Biochemist: The target is a surface-adhesin protein E-like domain-containing protein from Betaproteobacteria.

Its sequence is: MPTNAPNVVYAIDFDSLERQGDVVRFRDKLTYRVPDRTDSASGRLIKEKHMRRVMQCDRHMQGLLSGALYSDDGHMIEQVSFNAEQLVMSAIPAGSLAEFELNLVCSQPAKATPSANSAQP

The starting minibinder is: SEEEENEVLQQLLWLQEELSEEEVQKAKKYMEKQIKAANKEGKKFTPEELLEMLNAYIEYLKKQ

In silico complex, binder last:
Amino acid sequence: MPTNAPNVVYAIDFDSLERQGDVVRFRDKLTYRVPDRTDSASGRLIKEKHMRRVMQCDRHMQGLLSGALYSDDGHMIEQVSFNAEQLVMSAIPAGSLAEFELNLVCSQPAKATPSANSAQP
Amino acid sequence: SEEEENEVLQQLLWLQEELSEEEVQKAKKYMEKQIKAANKEGKKFTPEELLEMLNAYIEYLKKQ
């Protein structure tokens, strides 16, 4: 067991990453290693926060497509989702965890299919 | 409308990664009050204005 492990662990699901030009969509997860936050409605400890985000790499903007909170016993406490009309893009603050995510997901190789007429490698 | 602004607020709050649950609830209540008061005066906040207001309040909370 790590003696100095951070209380919060952040993870990006790179298998979920979908890139369309400047826009990337992906899932991420925030885990509270020692949960001390309690959902006021249920009284359950909040263990995991799952999100699906969209980011605009050149514009440094993000939006929330969906999210879910899970308790330490695996119950879903809360779920949200937003359709295209509801979706709001907001600026990613410099120095934030979201900016770190932006740099990671935006630096990934695109899964775009190469041009059919490309003669090079 | 107040309903549209509260939906924007919900999205912005979910994207906050460094707040405790108590801080999230405080920010939510503060922002809902501001939205309601402004709407009674016929004012509507843009998403950019809501984010600026939220960030300012979060900075206030961090200094407590």

Structural biologist: All the structures and binding outcomes here are predictions, and none is a measurement.

Biochemist: Hypothetically, would phenylalanine in place of the binder's Gln11 make binding worse or better?

Structural biologist: Far worse, as predicted. Gln11, in the first helix, lies against the target's Phe82, Leu87 and Val88 and hydrogen-bonds to the backbone of Gln86 and Val88. With phenylalanine, no reliable complex emerges. The ring cannot make those bonds, which probably matters despite the greasy surroundings.

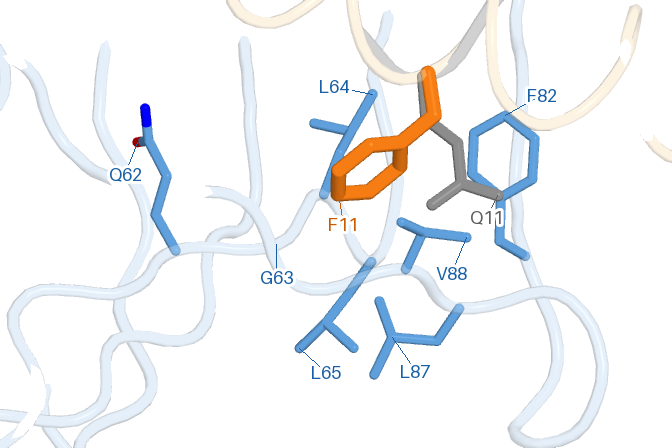
Phenylalanine (orange) in place of Gln11 (gray), overlaid on the parent's pose, with target residues including Phe82, Leu87 and Val88 in blue. Throughout, dashed lines are the polar contacts of just the one model drawn; the text counts only contacts that most of the models share.

Biochemist: Does leucine in place of Trp14, with tyrosine in place of Glu21, help or hurt?

Structural biologist: It hurts predicted binding badly, leaving the binder's placement uncertain. Trp14, late in the first helix, covers the target's strands at Lys49, Met51, Leu64, Gly67, Ala68, Leu69, Glu78 and Val80. Glu21, in the second helix, forms a salt bridge with target Arg37. Either loss could be responsible.

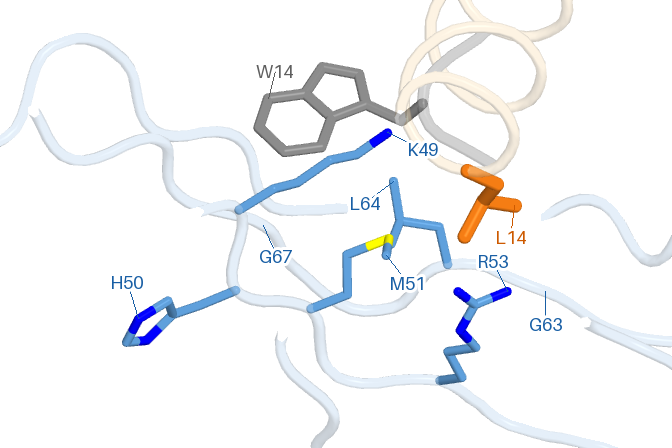
Leucine in place of Trp14, overlaid on the parent's pose near target Lys49, Met51 and Leu64.

Biochemist: Is the design with phenylalanine in place of Glu17 going to bind worse?

Structural biologist: Yes, it is expected to be far worse, with no dependable binding position. In the binder's loop, Glu17 pairs with the target's Arg53 and touches Leu97, though it sits near the like charges of Asp28 and Glu101. Losing the salt bridge, or adding bulk, seems to outweigh any relief from repulsion.

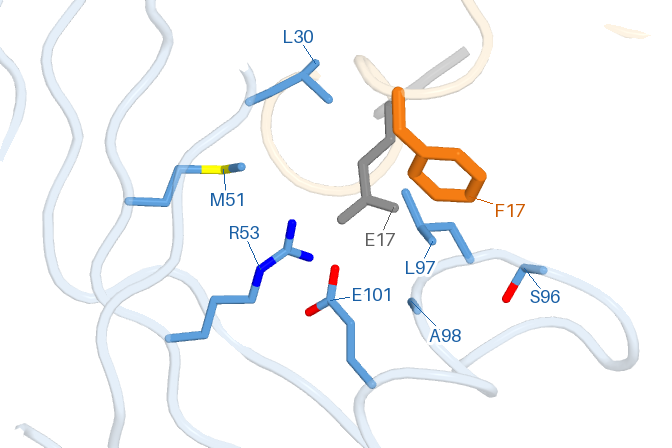
Phenylalanine in place of Glu17, overlaid on the parent's pose near target Arg53, Leu97 and Glu101.

Biochemist: Is methionine in place of Gln11 deleterious?

Structural biologist: Yes, severely so in the prediction, and the complex is unresolved. Methionine is flexible and close to glutamine in size, so this points to the amide's hydrogen bonds with the target backbone as what the position needs.

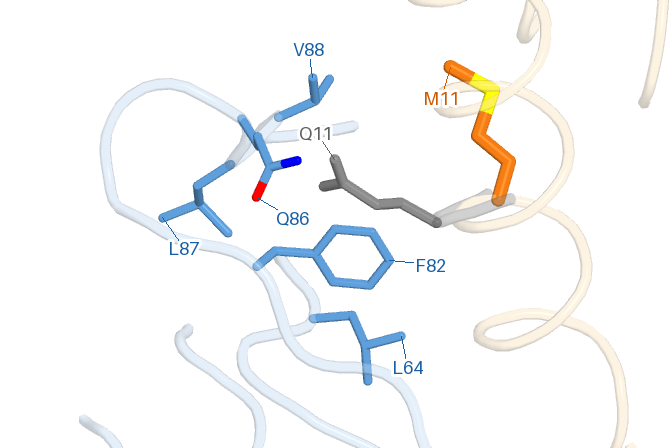
Methionine in place of Gln11, overlaid on the parent's pose near target Phe82, Gln86 and Val88.

Biochemist: Would aspartate in place of both Glu17 and Glu18 make binding worse or better?

Structural biologist: Better, by prediction, and this becomes the parent sequence. Asp17 keeps the salt bridge to target Arg53, rests against Leu30 and Leu97, and no longer sits close to Asp28 and Glu101. Binder residue 18 goes from grazing Leu97 to having no consistent contact. A shorter acid at 17 may ease repulsion, but the two changes cannot be separated.

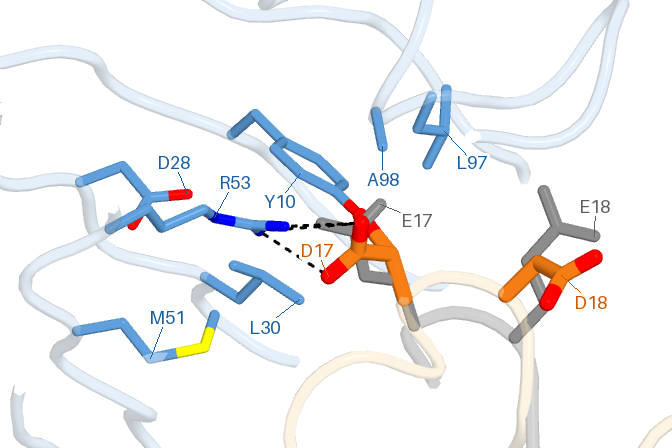
Aspartate in place of Glu17 and Glu18, with target Asp28, Leu30, Arg53 and Leu97.

Biochemist: On this parent, does leucine in place of Trp14, with tyrosine in place of Glu21, help or hurt?

Structural biologist: It again hurts modelled binding greatly, and no clear docking remains. Here Glu21 lies against target Arg37 and Ile46, while Trp14 covers the same broad patch. The new loop apparently cannot compensate for replacing them.

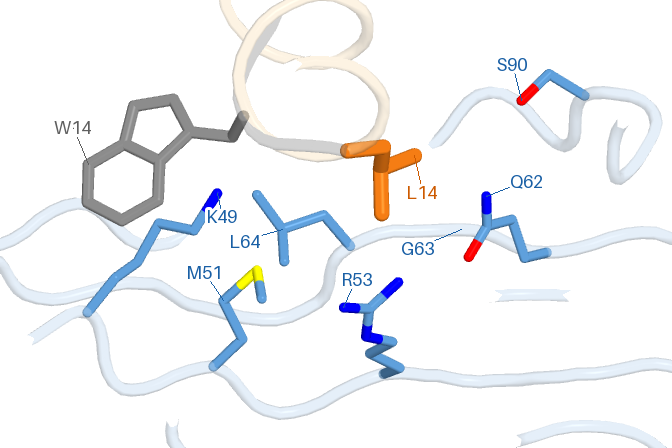
Leucine in place of Trp14, with target Lys49, Met51 and Leu64.

Biochemist: Take glutamate in place of Gln11, phenylalanine in place of Leu15 and leucine in place of Glu21. Is that going to bind worse?

Structural biologist: Yes, far worse in the prediction, with no trustworthy arrangement. Glutamate lacks Gln11's hydrogen-bond donor, phenylalanine may crowd Leu15's seat on target Gln62, Gly63 and Leu64, and leucine removes an acid beside target Arg37. Any of these could contribute.

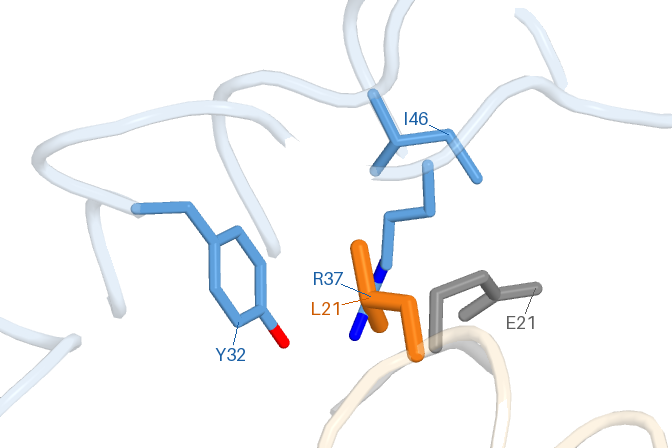
Leucine in place of Glu21, overlaid on the parent's pose near target Tyr32, Arg37 and Ile46.

Biochemist: Is tyrosine in place of Gln10, with leucine in place of Trp14, deleterious?

Structural biologist: Yes, computed binding is far worse. Gln10 hydrogen-bonds to target Glu78 and touches Val80 and Phe82, whereas Tyr10 finds no lasting partner. Leu14 keeps the backbone hydrogen bond to target Lys49, but its packing shrinks to Leu64 and Leu69, suggesting it is too small for the patch. A new salt bridge from binder Asp17 to Lys49 does not rescue the design.

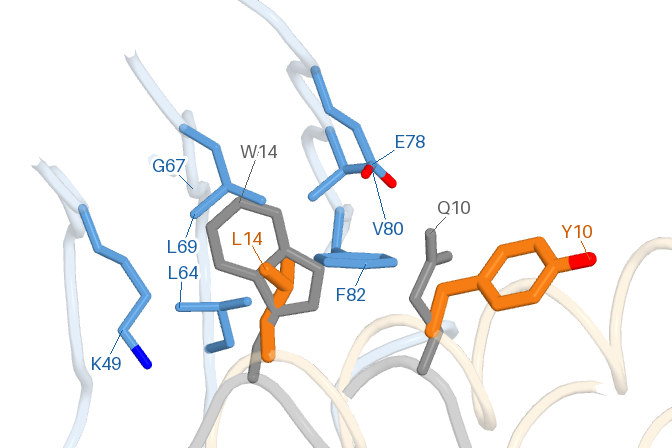
Leucine in place of Trp14 and tyrosine in place of Gln10, with target Leu64, Leu69, Glu78 and Val80.

Biochemist: Would serine in place of Leu15 make binding worse or better?

Structural biologist: Worse, as modelled. Leu15, at the end of the first helix, rests on target Gln62, Gly63 and Leu64, while serine only brushes Gln62 and Leu64. The small polar side chain probably buries too little surface.

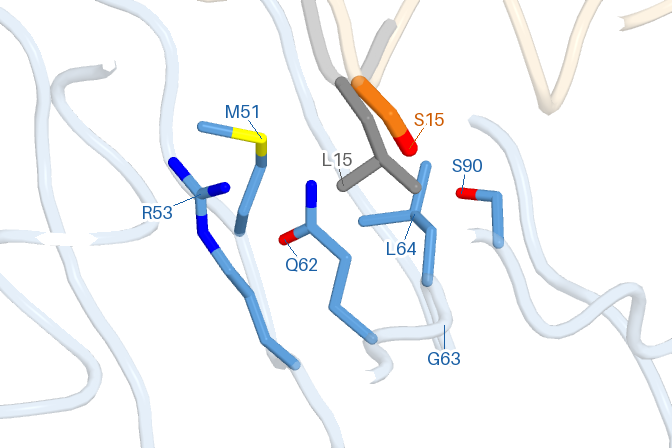
Serine in place of Leu15, with target Gln62, Gly63 and Leu64.

Biochemist: Does aspartate in place of Glu22 help or hurt?

Structural biologist: Neither: predicted binding is about the same, so the parent sequence stays. This second-helix position keeps its charge and has no persistent target contact with either acid.

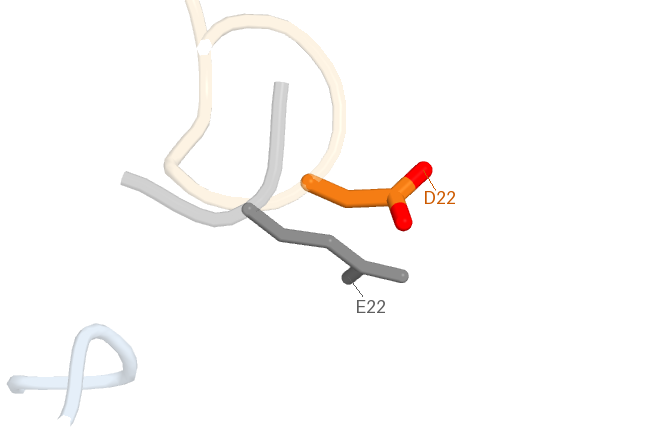
Aspartate in place of Glu22, with no target residue near enough to show.

Biochemist: With tyrosine in place of Gln10, phenylalanine in place of Trp14 and tryptophan in place of Glu21, is the design going to bind worse?

Structural biologist: No, it is expected to bind about equally, and the changes are not kept. Tyr10 again loses contact, but Phe14 retains tryptophan's target partners except Glu78. Trp21 keeps target Arg37 and Ile46 and adds Thr38, hydrogen-bonding to its backbone. Binder Leu12, Asp17 and Asp18 also gain contacts with target Val88, Lys49 and Ser96, respectively. An aromatic ring at 14 seems to serve better than leucine, though those gains may mask a cost.

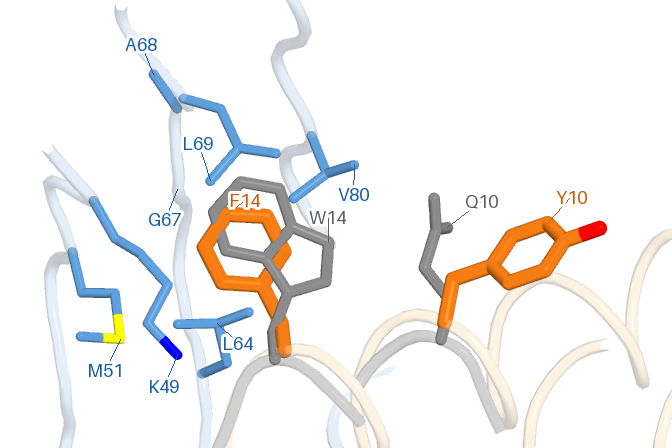
Phenylalanine in place of Trp14 and tyrosine in place of Gln10, with target Met51, Leu64, Leu69 and Val80.

Biochemist: Is it deleterious to put leucine in place of Trp14, lysine in place of Pro47 and glutamate in place of Met53?

Structural biologist: Yes, strongly, in the prediction. The binder shifts, and Leu14 sits on target Gln62, Gly63 and Leu64. In the third helix, Lys47 keeps proline's contact with target Val88 and adds Gln86, while position 53 stays unengaged. Despite some new contacts, binder Val8 loses Val88, and Gln11 loses Phe82 and its bond to Gln86. Losing the ring is a plausible cause, but it is not isolated.

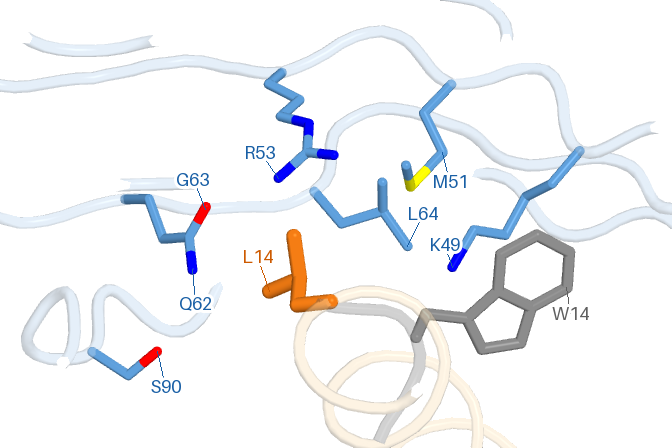
Leucine in place of Trp14, with target Gln62, Gly63 and Leu64.

Biochemist: Would alanine in place of Gln16, methionine in place of Asp17 and valine in place of Ser20 make binding worse or better?

Structural biologist: Much worse, by prediction, with no convincing complex. In the parent's loop, Gln16 only skims target Lys49, and Ser20 skims Asp36 and Arg37. That makes the loss of Asp17's salt bridge to target Arg53 the likeliest explanation.

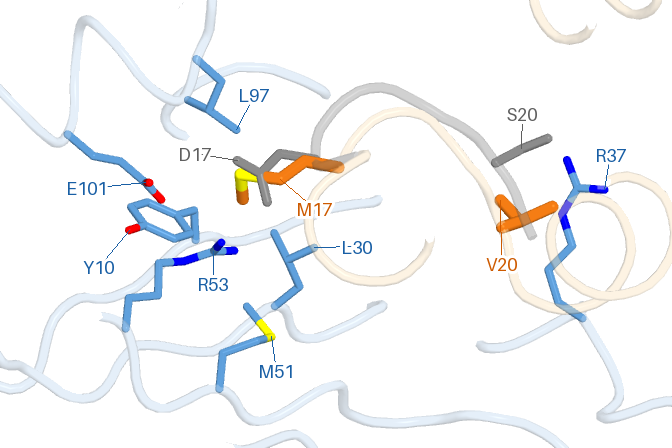
Methionine in place of Asp17 and valine in place of Ser20, with target Arg37, Arg53 and Leu97.

Biochemist: Does aspartate in place of Leu12 help or hurt?

Structural biologist: It hurts computed binding greatly. Both side chains merely graze target Ser90, yet the binder shifts, its Pro47 leaving target Val88 and its Glu7 settling against Gln86. The direct contacts don't explain this. Perhaps aspartate, a poor helix former, disturbs the binder's own fold.

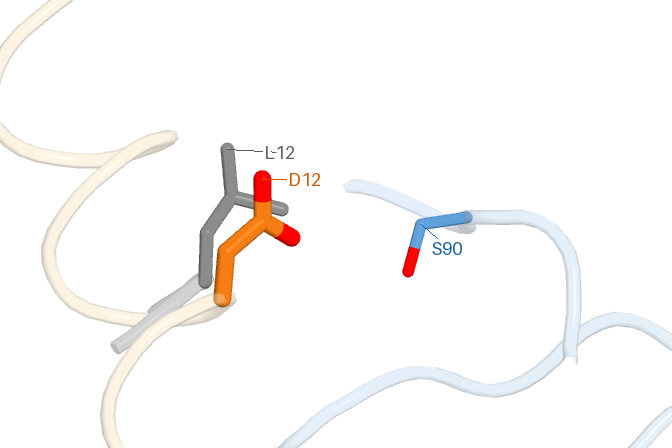
Aspartate in place of Leu12, with target Ser90.

Biochemist: Is the design with threonine in place of Trp14 and valine in place of Asp17 going to bind worse?

Structural biologist: Yes, far worse as modelled, and it cannot be placed reliably. It gives up both the broad ring on the target's strands and the charge facing Arg53, and both probably matter.

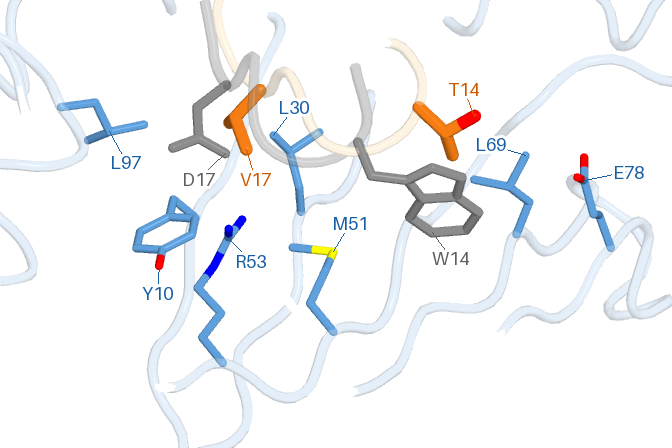
Threonine in place of Trp14 and valine in place of Asp17, with target Met51, Arg53, Leu69 and Leu97.

Biochemist: Is isoleucine in place of Glu7 deleterious?

Structural biologist: No, it is predicted to be advantageous, and it joins the parent sequence. Glu7, in the first helix, hydrogen-bonds to target Gln86, whereas isoleucine nestles against both Gln86 and Phe82. Covering that aromatic ring is probably worth more than a hydrogen bond that water can also supply.

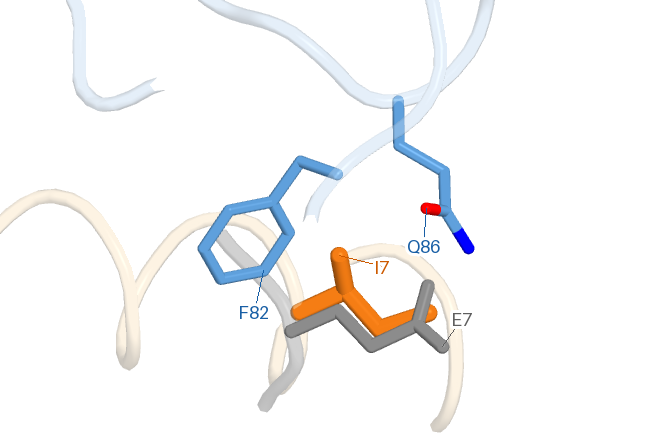
Isoleucine in place of Glu7, with target Phe82 and Gln86.

Biochemist: Would arginine in place of Leu12, with proline in place of Asp18, make binding worse or better?

Structural biologist: Far worse, in the prediction. Arg12 loses leucine's faint touch on target Ser90. Pro18 trades a backbone hydrogen bond to target Asn4 for packing against Leu30 and Leu97. The binder moves, gaining contacts that include a salt bridge from its Lys28 to target Glu99, but its Asp17, Gln11 and Pro47 lose Arg53, Leu87 and Val88, respectively. Either change might drive that movement.

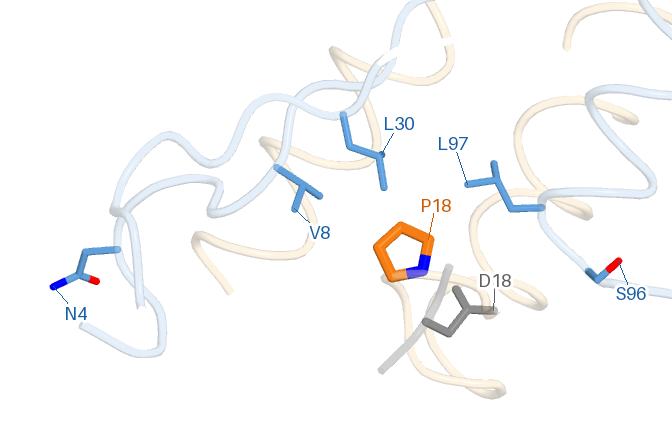
Proline in place of Asp18, with target Asn4, Leu30 and Leu97.

Biochemist: Do glutamine in place of Trp14, alanine in place of Leu15 and tyrosine in place of Glu21 help or hurt?

Structural biologist: They hurt expected binding severely, leaving no well-defined complex. Trp14 and Leu15 together cover the target's strands around Leu64, while Glu21 here touches only Ile46. Stripping away so much hydrophobic surface is the likely cause.

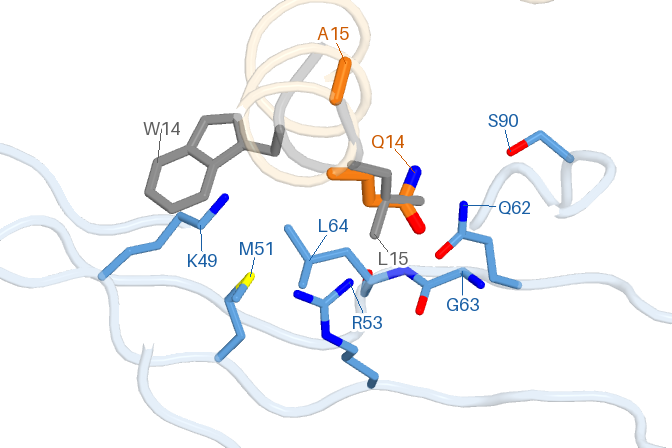
Glutamine in place of Trp14 and alanine in place of Leu15, with target Met51, Arg53 and Leu64.

Biochemist: With methionine in place of Gln10, tyrosine in place of Glu23 and isoleucine in place of Leu51, is the design going to bind worse?

Structural biologist: No, it is predicted to bind better, and all three changes are kept. Met10 meets target Val80 and Phe82 as glutamine does, but with a nonpolar side chain. Tyr23 reaches target Pro2, where glutamate has no regular contact. Ile51 rests on target Ser90, which leucine only grazes. The backbones of binder Asp18 and target Asn4 also hydrogen-bond to each other. Better packing may explain the gain, but no single change can claim it.

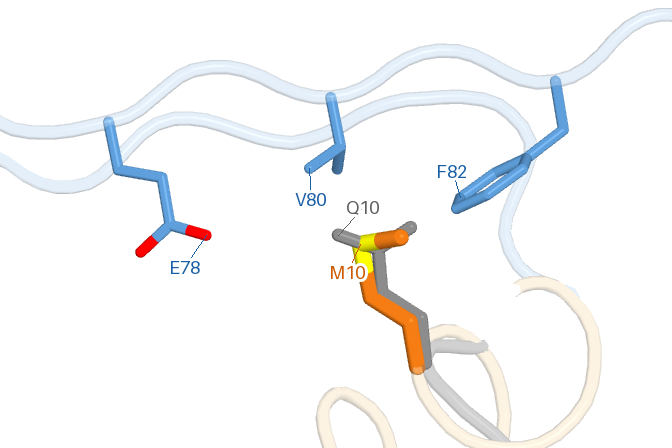
Methionine in place of Gln10, with target Glu78, Val80 and Phe82.

Biochemist: Which design is best overall?

Structural biologist: That one, with predicted binding far better than at the start. It carries Ile7, Met10, Asp17, Asp18, Tyr23 and Ile51.

Its sequence is: SEEEENIVLMQLLWLQDDLSEEYVQKAKKYMEKQIKAANKEGKKFTPEELIEMLNAYIEYLKKQ

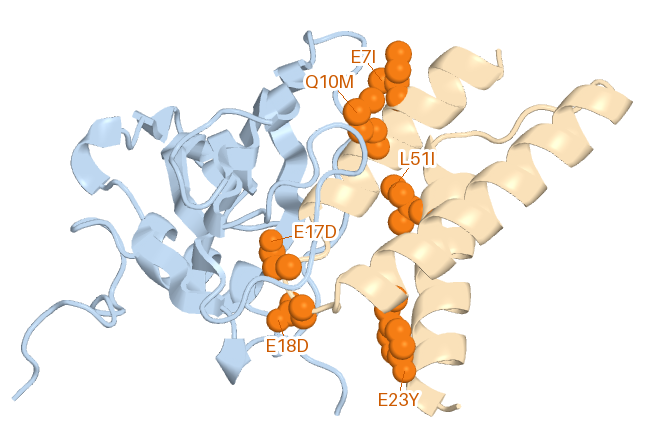
The whole final complex, with the target pale blue, the binder pale orange and side chains that differ from the start as orange spheres.

Biochemist: So what does this target want from a binder?

Structural biologist: The predictions favor a helix that presents glutamine at 11 to the backbone of target Gln86 and Val88, a large aromatic at 14 to the strands around Met51, Leu64 and Leu69, and leucine at 15 beside it. In the following loop they favor an acid at 17 facing target Arg53, with paired aspartates at 17 and 18 preferred to glutamates. Around that core, they favor isoleucine at 7 against target Phe82 and, as a group, Met10, Tyr23 and Ile51, while binder Val8 and Pro47 stay against target Val88.

They argue against hydrophobic replacements at 11 or 17, serine at 15, and charge at 12, even though that position hardly meets the target. Nonaromatic residues at 14 also look best avoided: every design with one fares far worse, although always alongside other changes.